# Side-chain changes in a minibinder against an exonuclease domain-containing protein

The target was an exonuclease domain-containing protein from Pseudomonadota.

Target sequence: MSWLARLFRPQVELPAGYVQRVSAWRELPAVRDSEPLTQARFIVVDVETSGLDARKDRLLSIGACAVEALRLHAGENYETILQRDEVSERENILIHGIGPQAQAAGRPPEESLMEFLEFAGQHTLVAFHAGFDQAMLGRELRQTLGVRLPNAWLDLARLAPALAPEARLPQASLDDWLGYFGLRAHARHRAVDDAFVTAELFLVLLARARARGLTTASMLHAACEQQARLVPGGAGGGM

Starting binder sequence: SGNKLTFTLDEEAFAQYGGYSPREMMKLVREGIVDAIENDEEHSDREIKAIVKAALELLDRLAAEAQ

Folding the sequences together gives this model.
């Protein structure tokens, strides 16, 4: 987030019922990064969008699940398709499999996003290429509910090479890492299924972190930050 | 959504810059506007426009304080 944007708060006029739910969500306990991984709760997130430009494209669906105390709690998940008035372009259908009819029958964006906040609480959010998810969710939350996410983000695109440098997988996709670790996603028919496979990768990385003496969420964040510094200049550079 | 979006100054966050004179702060805000337009990848174009509008109002306030 740019320095200037930090000086300003979004404001949106909401029905009283949502104001109360947002307030309750803000009052949930803050999570400390020093929490041991054996007790920590993470919310693994995947989003589907109308395109790859976080400044211009729209959020279409959210899938999320809980990893807590080093286990995937598959019964704790969230899945939603957000209602959009404009008919999706053919390109969106080919990329995401979400057609105009399914999108029009989605839930009101206010309700979908409010339920996501209630599911996620104040816990650390986990994604593959988390910067994209953070930008897309952040934009929709600001514009729809007038809130900024306070949650920390953990990016598995950074954590994986930090904890498995022997793989030598520069600019690797989620599927590349799943293949490297021998993880086989079952049929990915629901929007939340991508969050489940991301969570499976995260569990492998948590086990590797512990084997290396990384015992807290703050140590995972530090590993991701160190890995970011090893790739100066960003995209387009080989490893 | 059809919700109207605006941005307002977070007075608590802004108070952290109380060590700058109004003139110094105006320079920082102007530089911040250019940086947000050119380099912010987390906000939509609509949001950047709304943030810049709020920042211009802050510049007016600071200009009055500098008089």
């Amino acid at each position: 987030m740019s320095w200037l944007a930090r000086l300003f708060r979004p404001q949106v006029e909401l029905p009283a019922g949502y104001v109360q739910r947002v307030s309750a969500w803000r009052e949930l306990p803050a999570v400390r990064d020093s929490e041991p991984l054996t007790q920590a709760r993470f919310i693994v997130v995947d989003v589907e969008t109308s395109g790859l430009d976080a400044r211009k494209d729209r959020l279409l669906s959210i899938g999320a699940c809980a990893v807590e105390a080093l286990r995937l709690h598959a019964g704790e998940n969230y899945e939603t398709i957000l209602q959009r008035d404009e008919v999706s372009e053919r390109e969106n259908i080919l990329i995401h499999g979400i057609g105009p009819q399914a999108q029009a029958a989605g839930r009101p964006p206010e309700e979908s996003l409010m339920e996501f906040l209630e599911f996620a609480g104040q816990h650390t959010l986990v994604a593959f290429h988390a910067g994209f998810d953070q930008a897309m969710l952040g934009r929709e939350l600001r514009q729809t509910l007038g809130v900024r996410l306070p949650n920390a983000w953990l990016d598995l695109a950074r954590l994986a090479p930090a904890l498995a440098p022997e793989a030598r997988l520069p600019q690797a996709s989620l599927d590349d890492w799943l293949g490297y670790f021998g993880l086989r996603a079952h049929a990915r028919h629901r929007a939340v299924d991508d969050a489940f496979v991301t969570a499976e990768l995260f569990l492998v990385l948590l086990a590797r972190a512990r084997a290396r003496g990384l015992t807290t969420a703050s140590m995972l964040h530090a590993a991701c930050e160190q890995q970011a510094r090893l790739v100066p200049g960003g995209a387009g550079g080989g490893m | 959504s059809g919700n109207k979006l605006t941005f307002t100054l977070d007075e608590e966050a802004f108070a952290q810059y109380g060590g700058y004179s109004p003139r110094e702060m105006m320079k920082l805000v102007r530089e911040g506007i250019v940086d947000a337009i050119e380099n912010d990848e987390e906000h939509s174009d609509r949001e950047i426009k709304a943030i810049v509008k709020a920042a211009l109002e802050l510049l007016d306030r600071l200009a009055a304080e500098a008089q």

All structures and binding effects described here came from computation, not experiment.

## 1. Binder positions 44 and 55

The first variant had tyrosine in place of Ser44, a loop residue that touched target Arg139 and hydrogen-bonded to Gln143, and methionine in place of Ala55, which met target Leu4 and Phe8 from helix 3. It was expected to bind far more weakly than its parent, the starting design. No reliable bound structure emerged, possibly because one or both sites lacked room for a larger side chain.

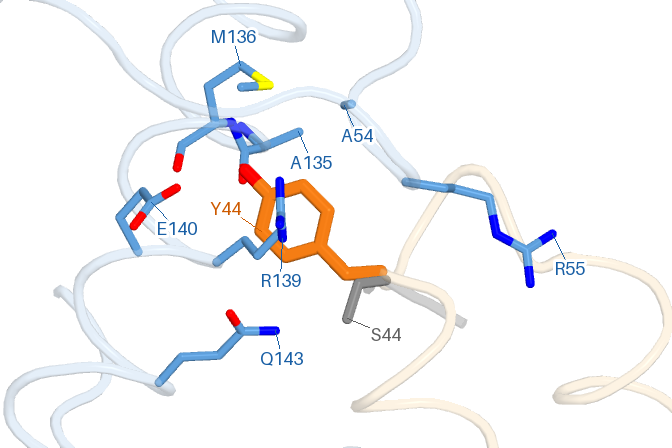
Tyrosine (orange) in place of Ser44 (gray), overlaid on the parent's pose near target Arg55, Arg139 and Gln143 (blue). Only one of the repeated predictions is pictured each time, with dashes for its possible hydrogen bonds; the description keeps to bonds found in a majority of the models.

## 2. Binder positions 7 and 42

Leucine went in place of Phe7, a strand residue lying against target Phe8, Arg9 and Pro10, and aspartate in place of Glu42, a loop residue contacting target Met1 and Arg142. A much weaker binder was expected. Asp42 kept the same contacts, while Leu7 no longer reached target Arg9. Losing the broad aromatic ring may have been the cost, although the shorter acid could also have contributed.

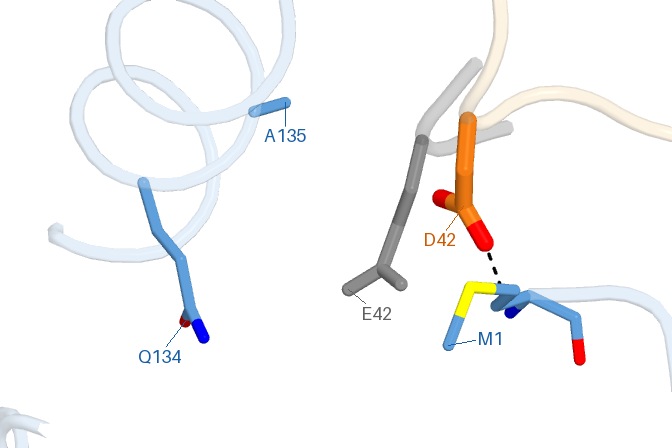
Aspartate in place of Glu42, with target Met1, Gln134 and Ala135.

## 3. Binder positions 28 and 55

This variant carried proline in place of Leu28, which rested on target Trp3, and threonine in place of Ala55, beside target Leu4 and Phe8. It was expected to be a far weaker binder, and its position on the target was uncertain. Proline removes a backbone hydrogen-bond donor and could have disrupted helix 2, while branched threonine may have suited helix 3 less well than alanine.

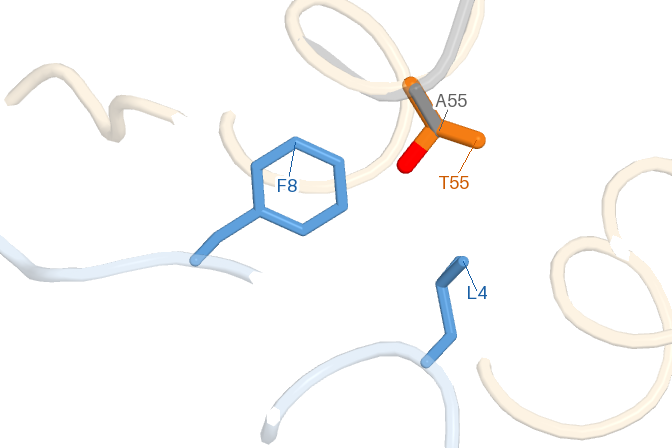
Threonine in place of Ala55, overlaid on the parent's pose beside target Leu4 and Phe8.

## 4. Binder positions 46 and 55

Helix 3 received threonine in place of Arg46, which only grazed target Gln143, and methionine in place of Ala55, next to target Leu4 and Phe8. Binding was predicted to be much weaker, with no dependable model of the complex. Every variant that enlarged Ala55 fared this way, suggesting a tight space, though none changed it alone.

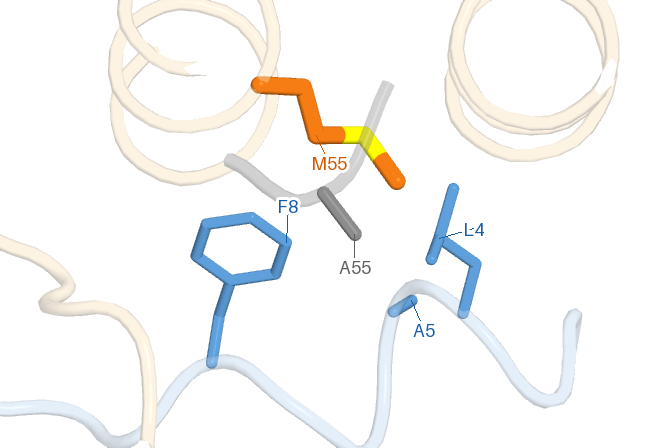
Methionine in place of Ala55, with target Leu4, Ala5 and Phe8.

## 5. Binder positions 17 and 36

Helix 1 took phenylalanine in place of Tyr17, which lay against target Trp3 and Leu7 and hydrogen-bonded to the tryptophan. Helix 2 took isoleucine in place of Ala36, which lightly brushed target Ser2 and Leu4. The variant was expected to be a stronger binder and became the parent.

Phe17 kept the packing without the hydrogen bond, and Ile36 extended its faint contacts to target Ala5. Elsewhere, binder Thr8 gained a hydrogen bond to target Gln11, and binder Asp40 let go of target Ser2. Extra hydrophobic surface near the target's first helix may have helped, but the contacts did not clearly explain the gain.

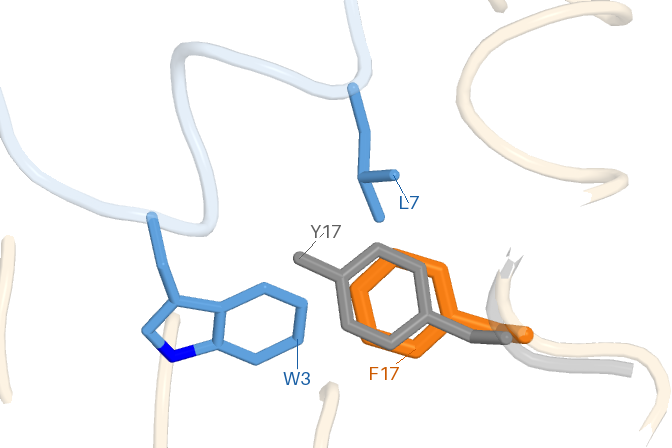
Phenylalanine in place of Tyr17, with target Trp3 and Leu7.

## 6. Binder positions 8 and 13

The mutations were tyrosine in place of Thr8 and phenylalanine in place of Ala13. Thr8 had paired with the backbone of target Arg9 and hydrogen-bonded to Gln11, while Ala13, in helix 1, scarcely reached target Arg6 and Leu7. The expectation was a far weaker binder than the new parent. Both rings added packing, but the bond from position 8 to target Gln11 disappeared. That bond was absent from the starting design too, so poorly accommodated bulk may have mattered more.

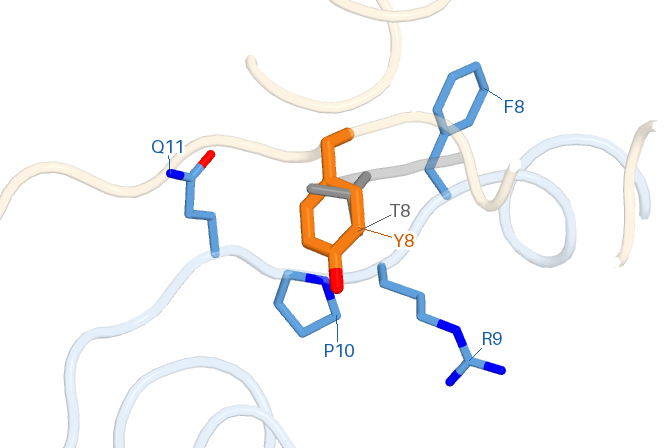
Tyrosine in place of Thr8, with target Phe8, Arg9, Pro10 and Gln11.

## 7. Binder positions 44 and 47

Tryptophan was put in place of Ser44, beside target Arg139 and Gln143, and tyrosine in place of Glu47, which formed a salt bridge from helix 3 to target Arg142. This variant was expected to bind much more weakly and could not be placed with confidence. Trading a small polar residue and an acid for large rings probably suited this arginine-rich patch poorly.

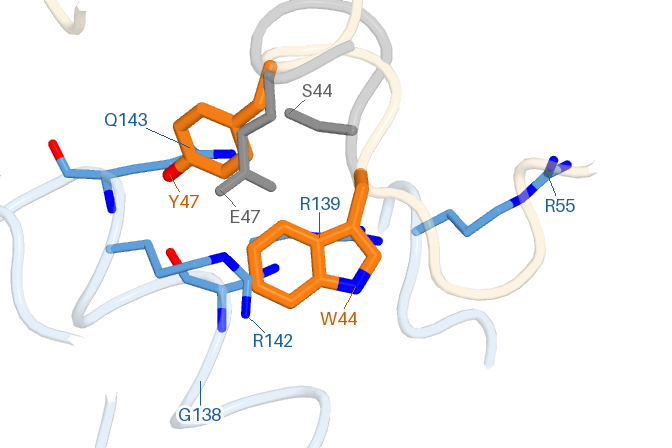
Tryptophan in place of Ser44 and tyrosine in place of Glu47, overlaid on the parent's pose near target Arg139, Arg142 and Gln143.

## 8. Binder positions 3 and 7

Here glutamate stood in place of Asn3, a loop residue contacting target Val12, Glu110 and Thr144, and glycine in place of Phe7, which covered target Phe8 through Pro10. A far weaker binder was predicted, and no trustworthy complex was obtained. Glycine removed the ring and may have loosened the strand, while the new acid may have been repelled by target Glu110.

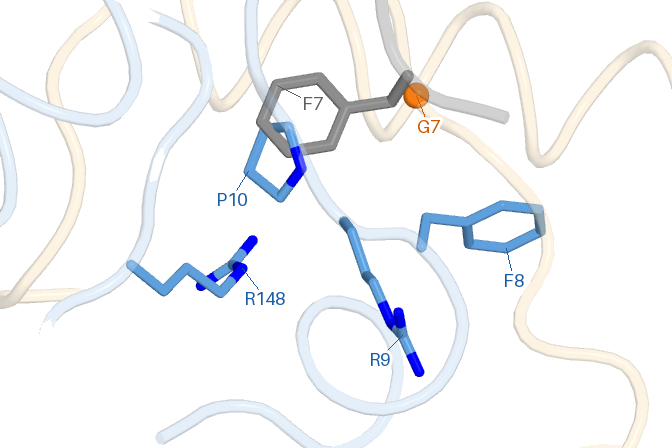
Glycine in place of Phe7, with target Phe8, Arg9, Pro10 and Arg148.

## 9. Binder positions 17 and 44

Tyrosine returned in place of Phe17, against target Trp3 and Leu7, and aspartate went in place of Ser44, which touched target Arg139 and hydrogen-bonded to Gln143. Expected to be a stronger binder, this variant became the parent, carrying Ile36 with it.

Asp44 kept the hydrogen bond and formed a salt bridge with target Arg139. Tyr17 packed as phenylalanine had, without regaining its hydrogen bond. Binder Ile36 settled against target Ala5 and binder His43 bonded to target Arg148, while binder Glu42 lost its hydrogen bond to target Met1. The new charge pair was a plausible reason for the gain, though neither mutation was tested alone.

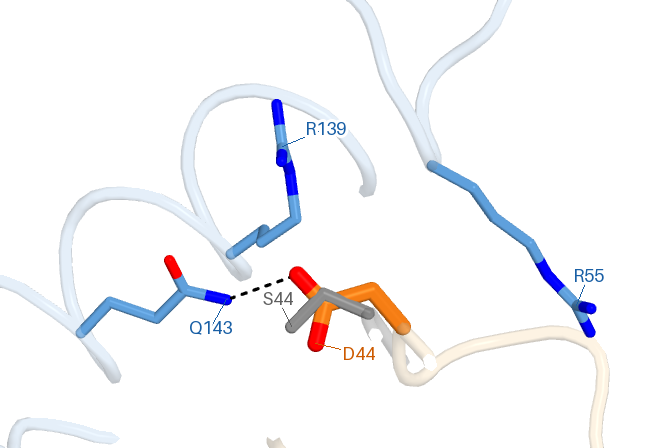
Aspartate in place of Ser44, with target Arg55, Arg139 and Gln143.

## 10. Binder positions 42 and 44

The loop received tryptophan in place of Glu42 and glutamate in place of Asp44, residues that had formed salt bridges with target Arg142 and Arg139, respectively. The result was expected to be a much weaker binder. Both bridges vanished, and binder His43 lost its packing against target Arg142. Glu44 retained the negative charge, so its extra length, or a loop shifted by the tryptophan, may have spoiled the pairing.

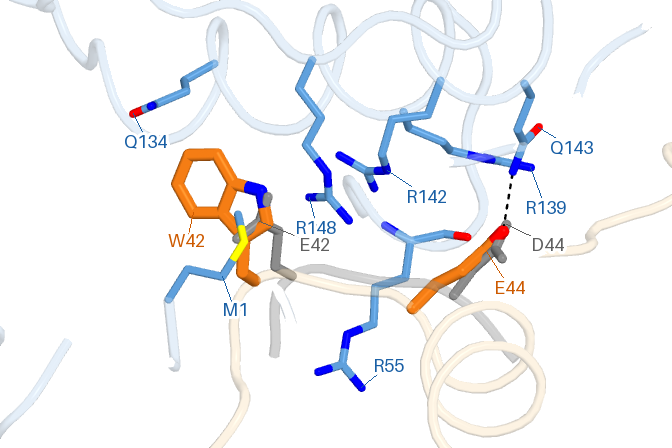
Tryptophan in place of Glu42 and glutamate in place of Asp44, with target Met1, Arg139, Arg142 and Gln143.

## 11. Binder positions 7 and 8

The strand carried tyrosine in place of Phe7, which lay along target Phe8 through Pro10, and valine in place of Thr8, which bonded to target Arg9 and Gln11. Predicted binding was about the same, and the parent was kept. Tyr7 preserved the ring's contacts, and Val8 held the backbone bond to target Arg9 while losing Gln11. Keeping similar shapes seemed to matter more here than the hydroxyl groups.

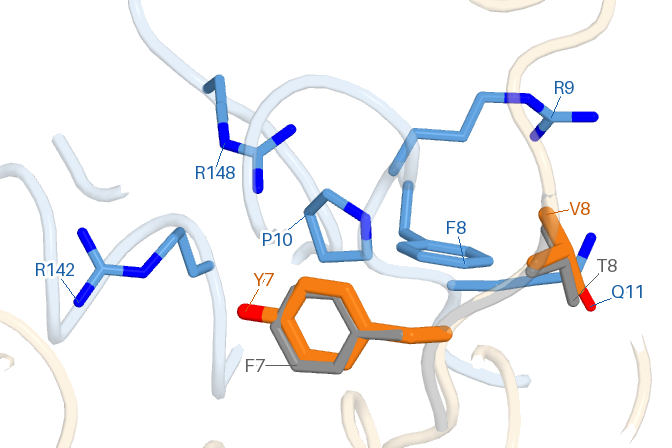
Tyrosine in place of Phe7 and valine in place of Thr8, with target Phe8, Arg9, Pro10 and Gln11.

## 12. Binder positions 5 and 7

Arginine was introduced in place of Leu5, a loop residue touching target Gln143, with asparagine in place of Phe7, the ring over target Phe8 through Pro10. The variant was expected to be a far weaker binder, and its bound arrangement remained unresolved. Asparagine probably could not replace the ring's packing, and arginine may have been unwelcome near the target's own arginines.

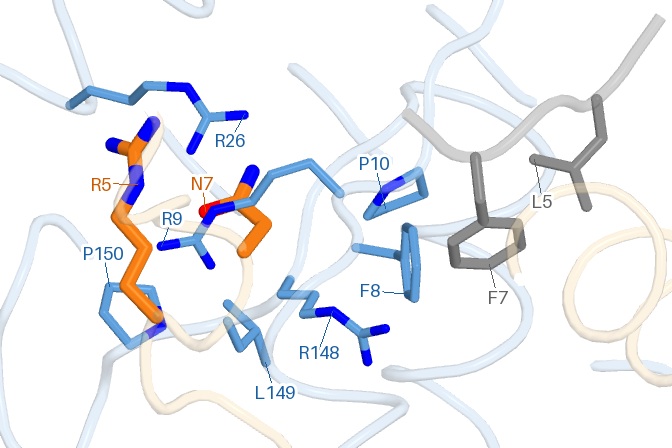
Arginine in place of Leu5 and asparagine in place of Phe7, overlaid on the parent's pose near target Phe8, Pro10 and Arg148.

## 13. Binder positions 1 and 14

This variant had glutamine in place of Ser1, which made no lasting target contact, and tyrosine in place of Phe14, a helix 1 residue that just reached target Leu7. It was expected to bind about as well as the parent, which stayed. Gln1 remained free and Tyr14 remained marginal, so both probably sat too far out to matter much.

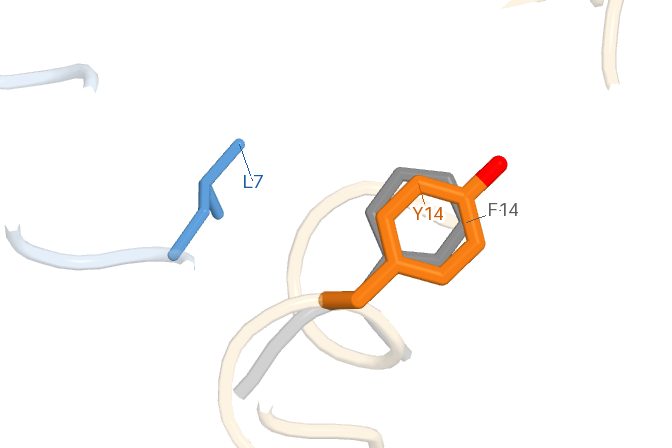
Tyrosine in place of Phe14, with target Leu7.

## 14. Binder positions 7 and 47

Proline went in place of Phe7, against target Phe8 through Pro10, and histidine in place of Glu47, the salt-bridge partner of target Arg142. Much weaker binding was expected, and the model gave no convincing placement. Proline likely distorted the pairing strand as well as removing the aromatic surface, and mostly neutral histidine was unlikely to replace the acid.

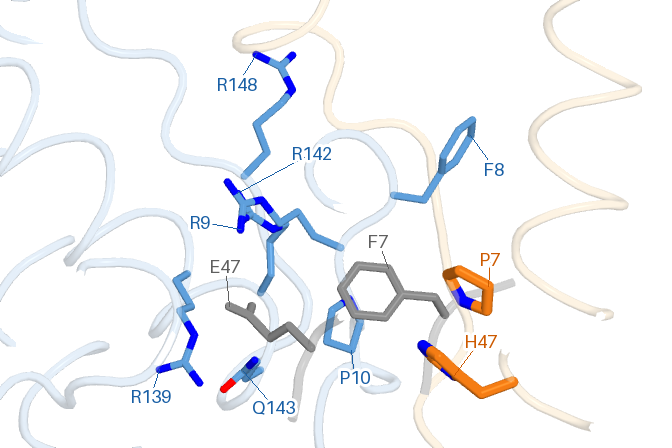
Proline in place of Phe7 and histidine in place of Glu47, with target Phe8, Pro10, Arg142 and Gln143.

## 15. Binder positions 10 and 43

The variant combined glutamine in place of Asp10 with tryptophan in place of His43, both in loops. Asp10 had bonded to the backbone of target Leu7 and formed a salt bridge with Arg9; His43 had touched target Met1 and Arg142 and hydrogen-bonded to Arg148. A weaker binder was expected, so the parent was retained.

Gln10 added contacts along target Arg6 to Phe8 but lost the salt bridge. Trp43 packed only against target Ala5, and binder Glu42 lost its hold on target Met1 and Arg142. The new contacts apparently did not make up for the lost charge pairs.

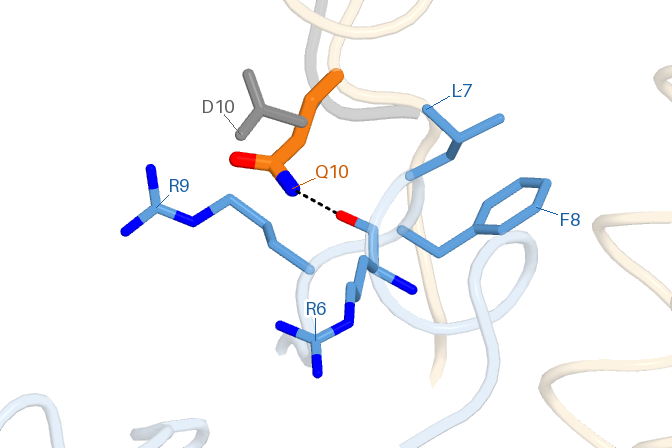
Glutamine in place of Asp10, with target Arg6, Leu7, Phe8 and Arg9.

## The resulting design and the target's preferences

The best design was variant 9, expected to be a far stronger binder than the starting design. It differed only by isoleucine in place of Ala36 and aspartate in place of Ser44.

Final binder sequence: SGNKLTFTLDEEAFAQYGGYSPREMMKLVREGIVDIIENDEEHDDREIKAIVKAALELLDRLAAEAQ

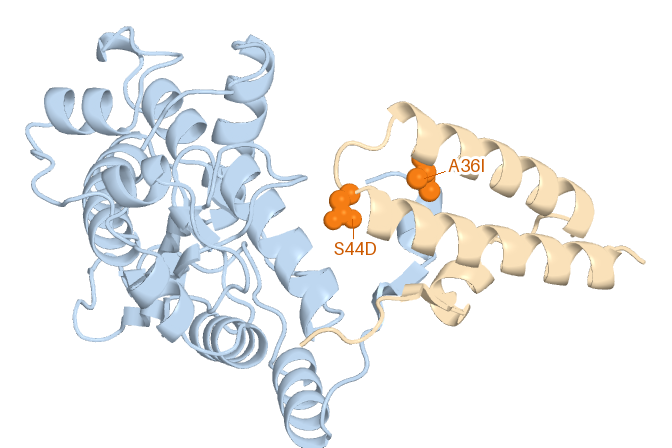
The final complex, with the target pale blue, the binder pale orange and the changed side chains, Ile36 and Asp44, as orange spheres.

The predictions favored a binder that paired its backbone at positions 6, 8 and 10 with target Gln11, Arg9 and Leu7. Along that stretch they preferred an aromatic ring at 7, compact threonine or valine at 8, and aspartate at 10. They also favored hydrophobic cover for target Trp3 through Phe8, including a ring at binder position 17, leucine at 28, isoleucine at 36 and a small alanine at 55. Facing target Arg139 and Arg142, they preferred the binder acids Glu42, Asp44 and Glu47, with His43 reaching target Arg148.

The predictions argued against proline in the strand or helix 2, large rings at 42 to 44, extra bulk at 55, and loss of the ring at 7 or the acids facing the arginines. Because mutations always came in pairs, each single-position preference remained an inference.